# Antibody Fv edits against the bacterial transposon-encoded protein TnpW

Target sequence: MHEEKVTLKLDRYECGIIFHSLKDKRNQLLETNQDTELVEDVLMKVIEGMEQLPEKERKGRWHREER

Starting Fv, numbered sequentially along its heavy (HC) and light (LC) chains: VH: EVQLVESGGGLVQPGGSLRLSCAASGFTFSSSLMNWVRQAPGKGLEWVGEIKTRSSDYTTHYAESVKGRFTISRDDSKNSLYLQMNSLKTEDTAVYYCARGRSFQGRRANGGGGGPPWGQGTTVTVSS VL: DIVMTQTPLSLSVTPGQPASISCKSSQSLKPRFGFMFLNWVLQKPGQSPQRLIYEVSKRDSGVPDRFSGSGSGTDFTLKISRVEAEDVGVYYCMQSSKGSTFGQGTKLEIK

The two are predicted to dock like this:
């Protein structure tokens, strides 16, 4: 059986929603003295993903693809 | 209770090989990024390398001083981390520690000492 | 590679007095979406290392509040408000923003 993974295509705003939700959950776990290891691991994946997003420029990717 | 126990150290000649093990318990090993760190006699701490989780395809990264000679691996079914050391040099003489996680990974609060635990270490001596 | 430089390398303190350790990075440690990956680790005599502070200023569980961390950019500080005998050992700063790199260590002794 191959490892089961899903691939998501998310824009900047969708990544932001996930990031803040995970950050809030992490803070909740810290405040209640619970283990944060799994949430932090997923949070790092989101951070690393957001770091791969292209910087917005005056002629962004949307403009480049316009016909 | 989180525990990390290193083993496999010993005396080896330059050019030789040695395999270190780290037995983990008390946390979800399969979800933790793991590290090897070493400390030469009378010296400070030196990061050796890391191995990521299954979901990150077990990607590894190494310090330049060991790249090409050392290989980190893990067996999540045995909660075990490994360090294969080849082409050993006298400057590889050190106590080797395993350590879990990234810098901001939290801990269960109550009753524990500060931070993610490091193991007790295993001593590698590379000498003619 | 990011080099971490600690000062002083040795510190001798009268019990009950404060102590301060400086750590400077060769490159600015930029926050990664609000997270600054700068830690402080203590190695007590004859023991394995243990983390005291993560994310610059956050104390790990069980770490007394007399320990505090601060800083940003290239300059970071660990302070001990009132040194106790159990605080002796070697203190390391560590960055994990790009790879991982330890400072040289600061040996804290009691006068």
């Amino acid at each position: 059986m191959h490892e089961e993974k899903v691939t998501l295509k998310l824009d900047r705003y969708e990544c932001g929603i996930i990031f803040h939700s995970l950050k809030d959950k992490r803070n909740q776990l810290l405040e209640t003295n619970q283990d944060t290891e799994l949430v932090e691991d997923v949070l790092m994946k989101v951070i690393e993903g957001m770091e791969q997003l292209p910087e917005k420029e005056r002629k962004g990717r949307w403009h480049r693809e316009e016909r | 209770e989180v525990q990390l126990v290193e083993s496999g150290g010993g005396l080896v000649q330059p050019g030789g090989s040695l395999r270190l093990s780290c037995a983990a318990s008390g946390f979800t090993f399969s979800s933790s990024l793991m590290n090897w760190v070493r400390q030469a006699p009378g010296k400070g701490l030196e990061w050796v390398g890391e191995i990521k989780t299954r979901s990150s395809d077990y990607t590894t990264h190494y310090a330049e001083s060991v790249k090409g000679r050392f290989t980190i691996s893990r067996d999540d079914s045995k909660n075990s981390l490994y360090l294969q050391m080849n082409s050993l040099k006298t400057e590889d003489t050190a106590v080797y520690y395993c350590a879990r996680g990234r810098s901001f990974q939290g801990r269960r609060a109550n009753g524990g000492g500060g931070g993610p635990p490091w193991g007790q270490g295993t001593t590698v001596t590379v000498s003619s | 590679d990011i080099v971490m430089t600690q000062t002083p390398l040795s510190l001798s303190v009268t019990p009950g007095q404060p102590a301060s350790i400086s750590c400077k990075s060769s490159q600015s440690l930029k926050p990664r979406f609000g997270f600054m990956f700068l830690n402080w680790v203590l190695q007590k005599p004859g023991q394995s290392p243990q983390r005291l502070i993560y994310e610059v200023s956050k104390r790990d569980s069980g770490v007394p509040d007399r320990f505090s961390g601060s800083g940003s950019g290239t300059d970071f500080t660990l302070k001990i408000s009132r040194v106790e005998a159990e605080d002796v050992g070697v203190y390391y700063c560590m960055q994990s923003s790009k790879g991982s790199t330890f400072g040289q260590g600061t040996k804290l002794e009691i006068k």

All structures and effects on binding here are a prediction model's presumably reasonable guesses, not measurements.

## Round 1: HC F27N, LC E55W

HC F27N with LC E55W is predicted to be strongly deleterious. In the starting design, LC Glu55 forms a salt bridge with target Arg26, while HC Phe27 only grazes target Glu37. The variant cannot be placed reliably. Losing the charge pair is a plausible cause, though the edits are not separated. The starting design remains the incumbent.

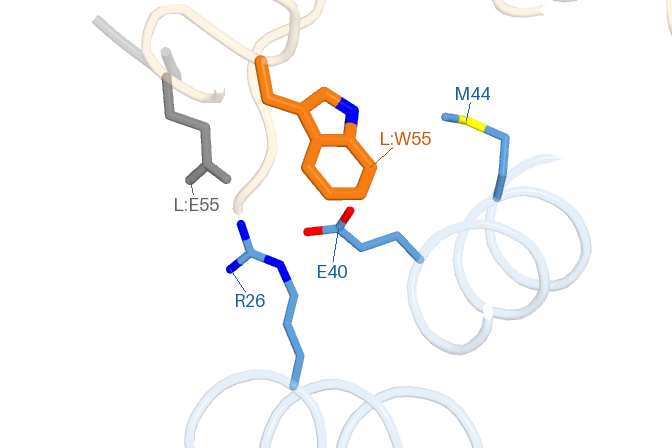
LC E55W near target Arg26, Glu40 and Met44, with the old side chain gray, the new one orange and target residues blue. These views use one predicted model apiece and draw its polar contacts as dashes; the description keeps to bonds found in a majority of the models.

## Round 2: HC R102Q, HC F104I, LC F33Y

These edits are predicted to be neutral and are not kept. HC Gln102 loses the arginine's contact with target Met44, while HC Ile104 still packs against target Glu40 and Met44 and adds Leu43. LC Tyr33 retains target Phe19, Met50 and Glu51 and adds Ile47. Both phenylalanine sites appear to accept other largely nonpolar side chains.

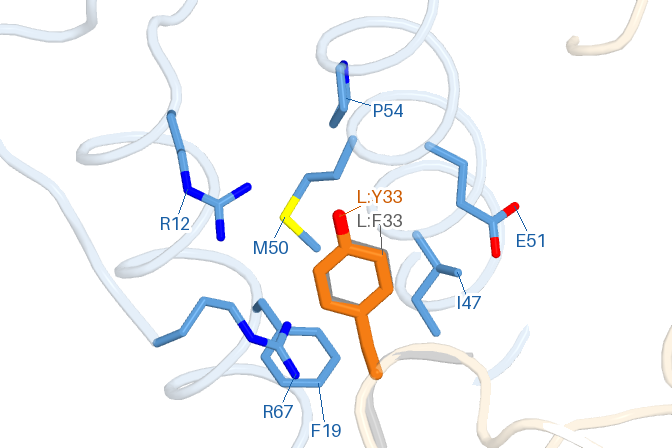
LC F33Y among target Phe19, Ile47, Met50 and Glu51.

## Round 3: LC F33L, LC E55Q

Combining LC F33L and E55Q is expected to hurt, so the incumbent stays. No dependable pose emerges. Leucine offers less surface to target Phe19, Met50 and Glu51, and glutamine lacks the charge that pairs with target Arg26. As in round 1, suspicion falls on removing LC Glu55, without proof.

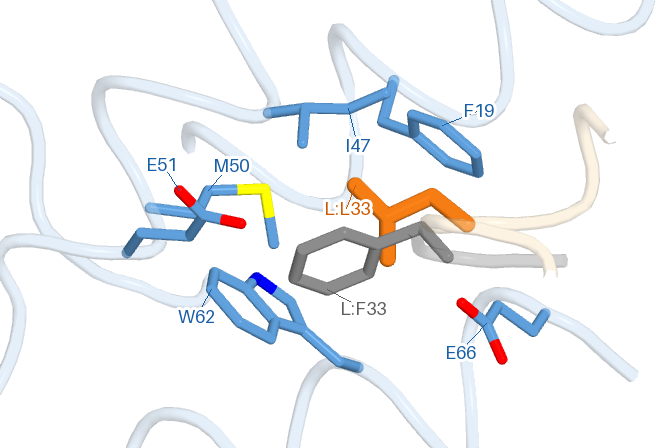
LC F33L beside target Phe19, Ile47, Met50 and Glu51.

## Round 4: HC R100K, LC F35G

With HC R100K and LC F35G, the modelled interface deteriorates, and both are dropped. HC Arg100 pairs with target Glu37, and LC Phe35 lies against target Phe19, Lys23, Leu43 and Ile47. The new contacts are uncertain. Lysine preserves the charge whereas glycine removes the entire ring, making lost packing the likelier explanation.

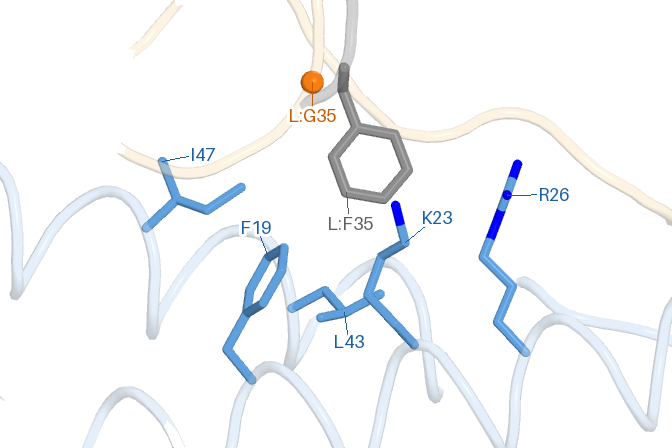
LC F35G facing target Phe19, Lys23, Leu43 and Ile47.

## Round 5: HC S31Y, HC R108K

HC S31Y plus R108K is predicted to be beneficial and gives a new incumbent. HC Tyr31 rests on target Leu38, which serine hardly reached, and HC Lys108 settles against target Asp35, which arginine only brushed. A ring suits leucine and an amine suits aspartate, so either edit could contribute.

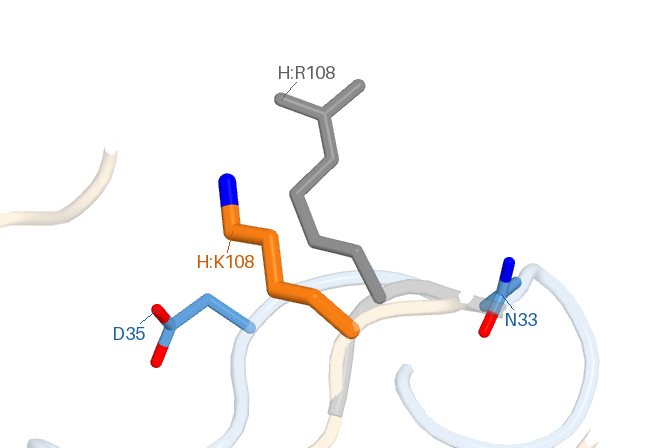
HC R108K next to target Asn33 and Asp35.

## Round 6: HC R54V, HC A109N

The modelled interface holds steady under HC R54V and A109N, and neither is adopted. HC position 54 trades packing on target Glu3 for a backbone hydrogen bond to target Lys5. Nearby, HC Ser55 switches its hydrogen bond from target Lys45 to Asp41, so gains may offset losses. HC position 109 makes little contact either way.

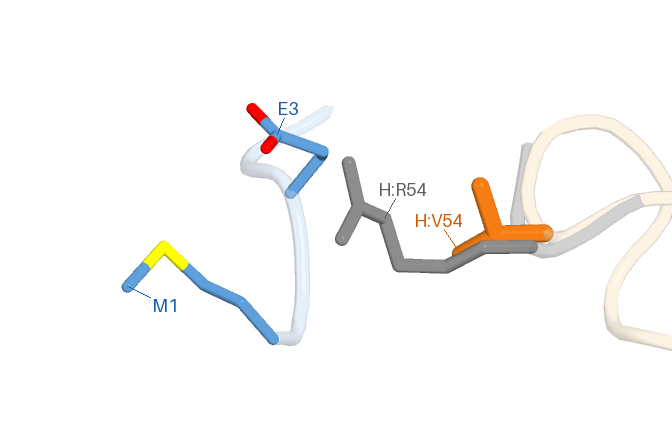
HC R54V near target Met1 and Glu3.

## Round 7: HC S32D, LC R32K

This pair is predicted to be harmful and is discarded. HC Ser32 hydrogen-bonds to target Glu37, whereas aspartate puts a negative charge near target Asp35. LC Lys32 fails to keep the arginine's salt bridge to target Glu51. The pose shifts, and HC Arg100 loses its bridge to target Glu37. Poorer charge matching at either site could be responsible.

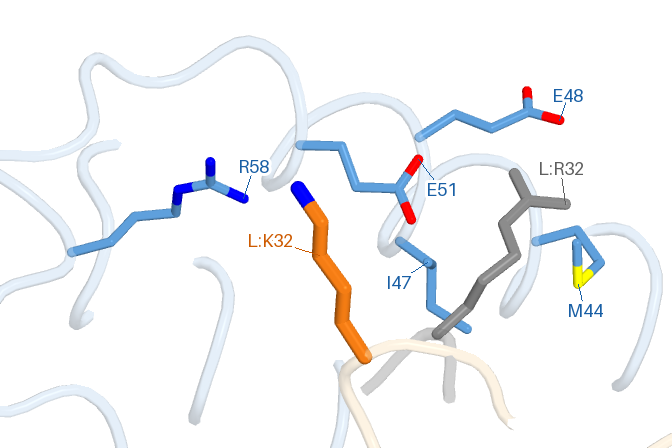
LC R32K beside target Ile47, Glu48 and Glu51.

## Round 8: HC K52R, HC K108T, LC F33M

Together these edits are expected to make little difference, leaving the incumbent in place. HC Arg52 preserves the salt bridge to target Glu48, while HC Thr108 largely lets go of target Asp35. LC Met33 covers target Phe19, Ile47 and Met50 but gives up Glu51, Arg58 and Trp62, suggesting that the patch it retains matters more.

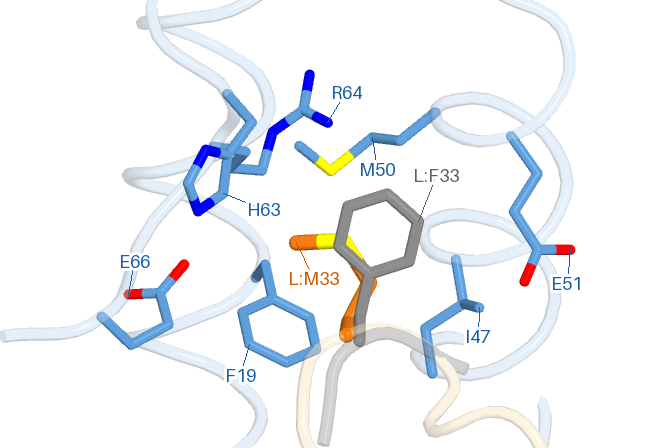
LC F33M against target Phe19, Ile47 and Met50.

## Round 9: HC K52R, HC S56F, LC F33M

With HC K52R, HC S56F and LC F33M, the modelled interface improves, and all three enter the incumbent. HC Ser56 scarcely reached target Lys45; phenylalanine spreads over target Asp41, Met44 and Lys45. LC Arg32 also gains a salt bridge to target Glu48. The other two edits behave as in round 8, pointing to the new ring's coverage of the helix, although that round also changed HC Lys108.

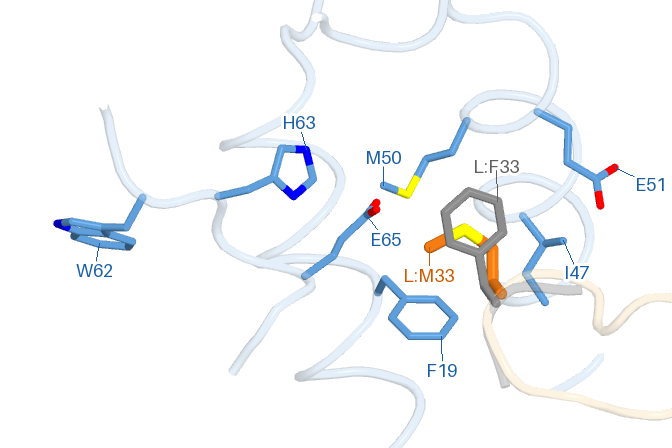
LC F33M with target Phe19, Ile47, Met50 and Trp62.

## Round 10: HC R102F, HC Q105A

HC R102F and Q105A are jointly expected to help, and both carry forward. Neither residue at HC position 102 has a stable target contact here. HC Ala105 sheds the glutamine's packing on target Glu37 but keeps its backbone hydrogen bond to target Glu40. The benefit seems indirect, perhaps from the loop settling differently: HC Phe104 reaches target Leu43, and HC Arg107 gains backbone hydrogen bonds with target Thr36.

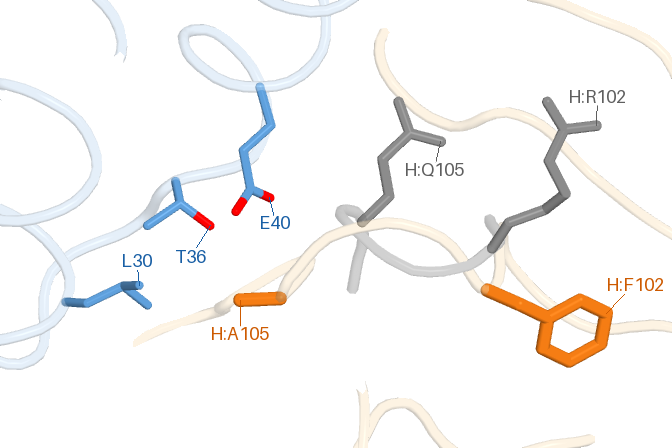
HC Q105A and R102F near target Leu30, Thr36 and Glu40, with the old binder laid onto the new pose.

## Round 11: HC T53S, LC S97N

HC T53S with LC S97N is predicted to be harmless but no advance, so the incumbent stands. Serine retains the threonine's hydroxyl and its hydrogen bond to target Asp41, suggesting the methyl group is dispensable. LC position 97 has no lasting target contact in either form.

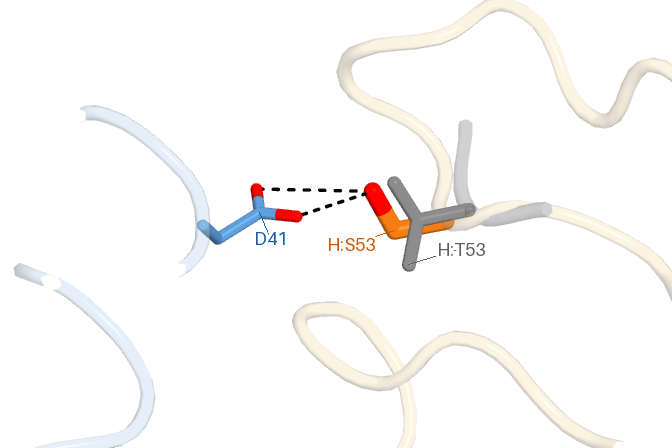
HC T53S beside target Asp41.

## Round 12: HC R52T, HC R54S

The modelled interface deteriorates sharply with HC R52T and R54S, which are rejected. The arginines form salt bridges with target Glu48 and Glu3, respectively, and the short, uncharged replacements lose both. Since HC Arg54 was replaceable in round 6, HC Arg52 may be the greater loss, though that comparison involves an earlier incumbent.

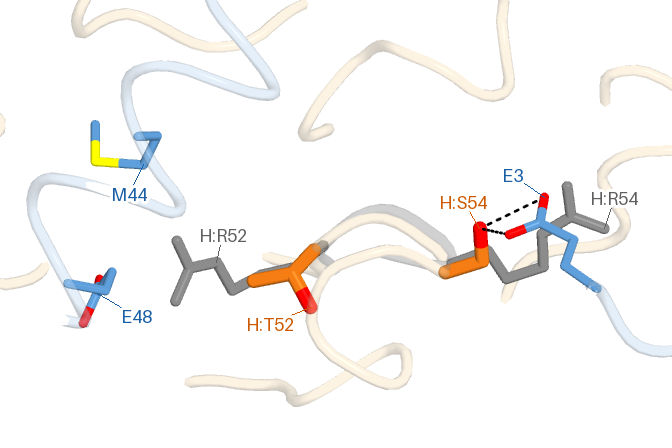
HC R54S and R52T near target Glu3, Met44 and Glu48.

## Round 13: HC R54Y, HC A109M, LC G34E

The predicted effect of this trio is neutral, and it is not retained. HC Tyr54 replaces the salt bridge to target Glu3 with a hydrogen bond to its backbone and packs against target His2 and Lys5. LC Glu34 adds a bridge to target Lys23 where glycine had no stable contact. HC Met109, however, loses the alanine's backbone hydrogen bond to target Asp35, so the changes may cancel.

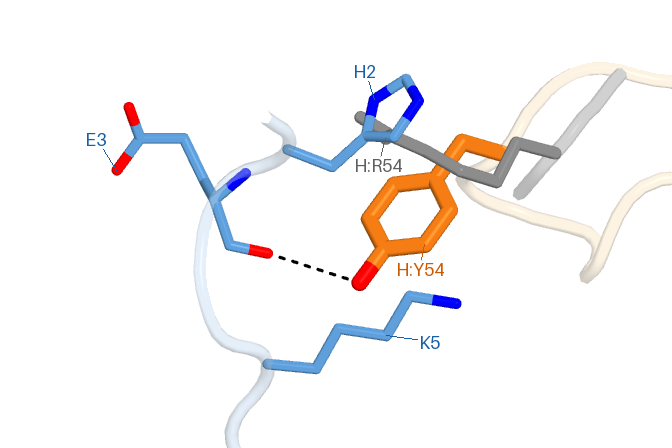
HC R54Y alongside target His2, Glu3 and Lys5.

## Round 14: HC S32Y, HC A105Y, HC K108R

These three edits are expected to hurt badly and are set aside. HC Tyr32 packs against target Glu37, which loses its salt bridge with HC Arg100. HC Tyr105 gives up the backbone hydrogen bond to target Glu40, and HC Arg108 lacks the lysine's bridge to target Asp35. Added bulk may unseat CDR-H3, but no single edit can be blamed.

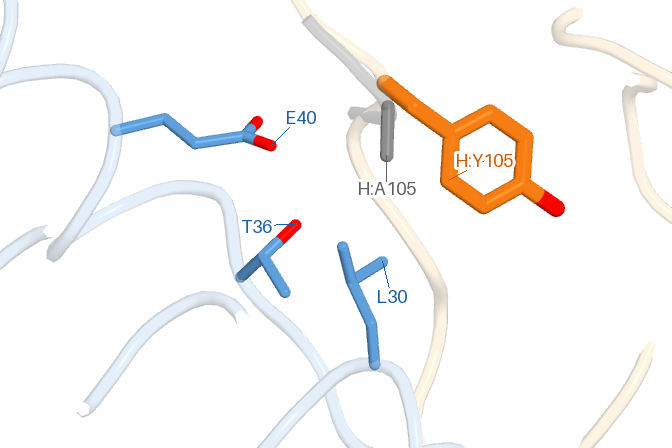
HC A105Y near target Leu30, Thr36 and Glu40.

## Round 15: HC Y31R, LC F35W

HC Y31R with LC F35W is predicted to be very harmful, and the incumbent is unchanged. Both keep their partners: target Leu38 for HC Arg31, and target Phe19, Lys23, Leu43 and Ile47 for LC Trp35. Those contacts do not explain the drop. Losses elsewhere, including the bridge from HC Lys108 to target Asp35, hint at a disturbed fit.

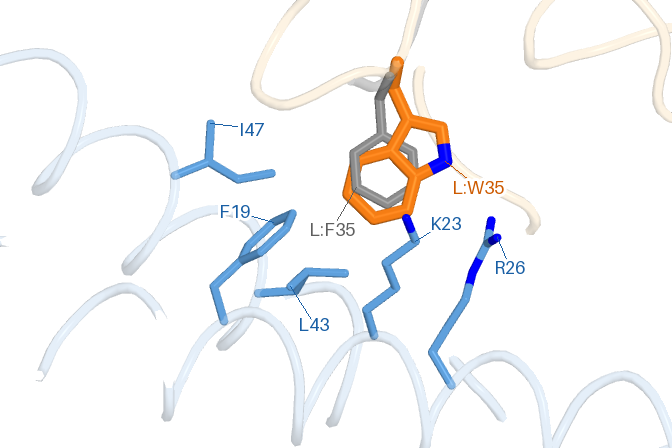
LC F35W facing target Phe19, Lys23, Leu43 and Ile47.

## Round 16: HC T28Y, HC Y31W

HC T28Y and Y31W together are expected neither to help nor to hurt, and are left out. HC Tyr28 lies on target Glu37 and Leu38, where threonine made only glancing contact. HC Trp31 keeps target Leu38 and adds Asp41. The extra aromatic surface fits but brings no evident predicted gain.

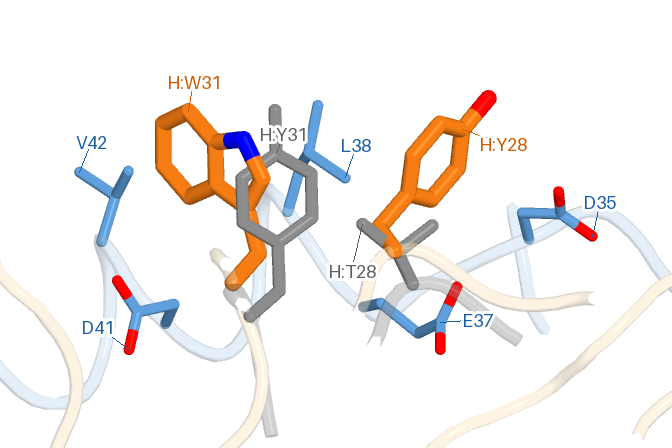
HC Y31W and T28Y beside target Glu37, Leu38 and Asp41.

## The resulting design

The best design carries HC S31Y, K52R, S56F, R102F, Q105A and R108K, plus LC F33M. Its modelled interface is confident and greatly improved over the start.

Final sequence: VH: EVQLVESGGGLVQPGGSLRLSCAASGFTFSYSLMNWVRQAPGKGLEWVGEIRTRSFDYTTHYAESVKGRFTISRDDSKNSLYLQMNSLKTEDTAVYYCARGFSFAGRKANGGGGGPPWGQGTTVTVSS VL: DIVMTQTPLSLSVTPGQPASISCKSSQSLKPRMGFMFLNWVLQKPGQSPQRLIYEVSKRDSGVPDRFSGSGSGTDFTLKISRVEAEDVGVYYCMQSSKGSTFGQGTKLEIK

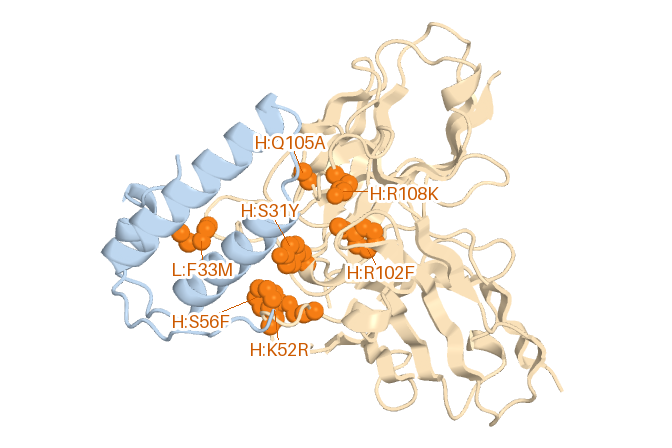
The final complex, with the target pale blue, the binder pale orange and side chains that differ from the start as orange spheres.

## What TnpW wants from a binder

The predictions favor positive side chains facing this largely acidic surface: HC Arg52 at target Glu48, HC Arg100 at target Glu37, HC Lys108 at target Asp35, and LC Arg32 at target Glu48 and Glu51. Target Arg26 calls for the opposite charge, supplied by LC Glu55.

They also favor nonpolar cover for the target helices: rings at HC 31 and 56, over target Leu38 and Met44, and phenylalanine at LC 35, against target Phe19, Leu43 and Ile47. HC 104 accepts phenylalanine or isoleucine, and LC 33 methionine, phenylalanine or tyrosine. A small HC 105 appears compatible with the loop's backbone hydrogen bonds to target Thr36 and Glu40, while HC 54 is permissive.

Judging from combined edits, the predictions disfavor removing the charge at HC 52 or LC 55, placing acid or bulk at HC 32, enlarging HC 105 to tyrosine, and shrinking or enlarging LC Phe35.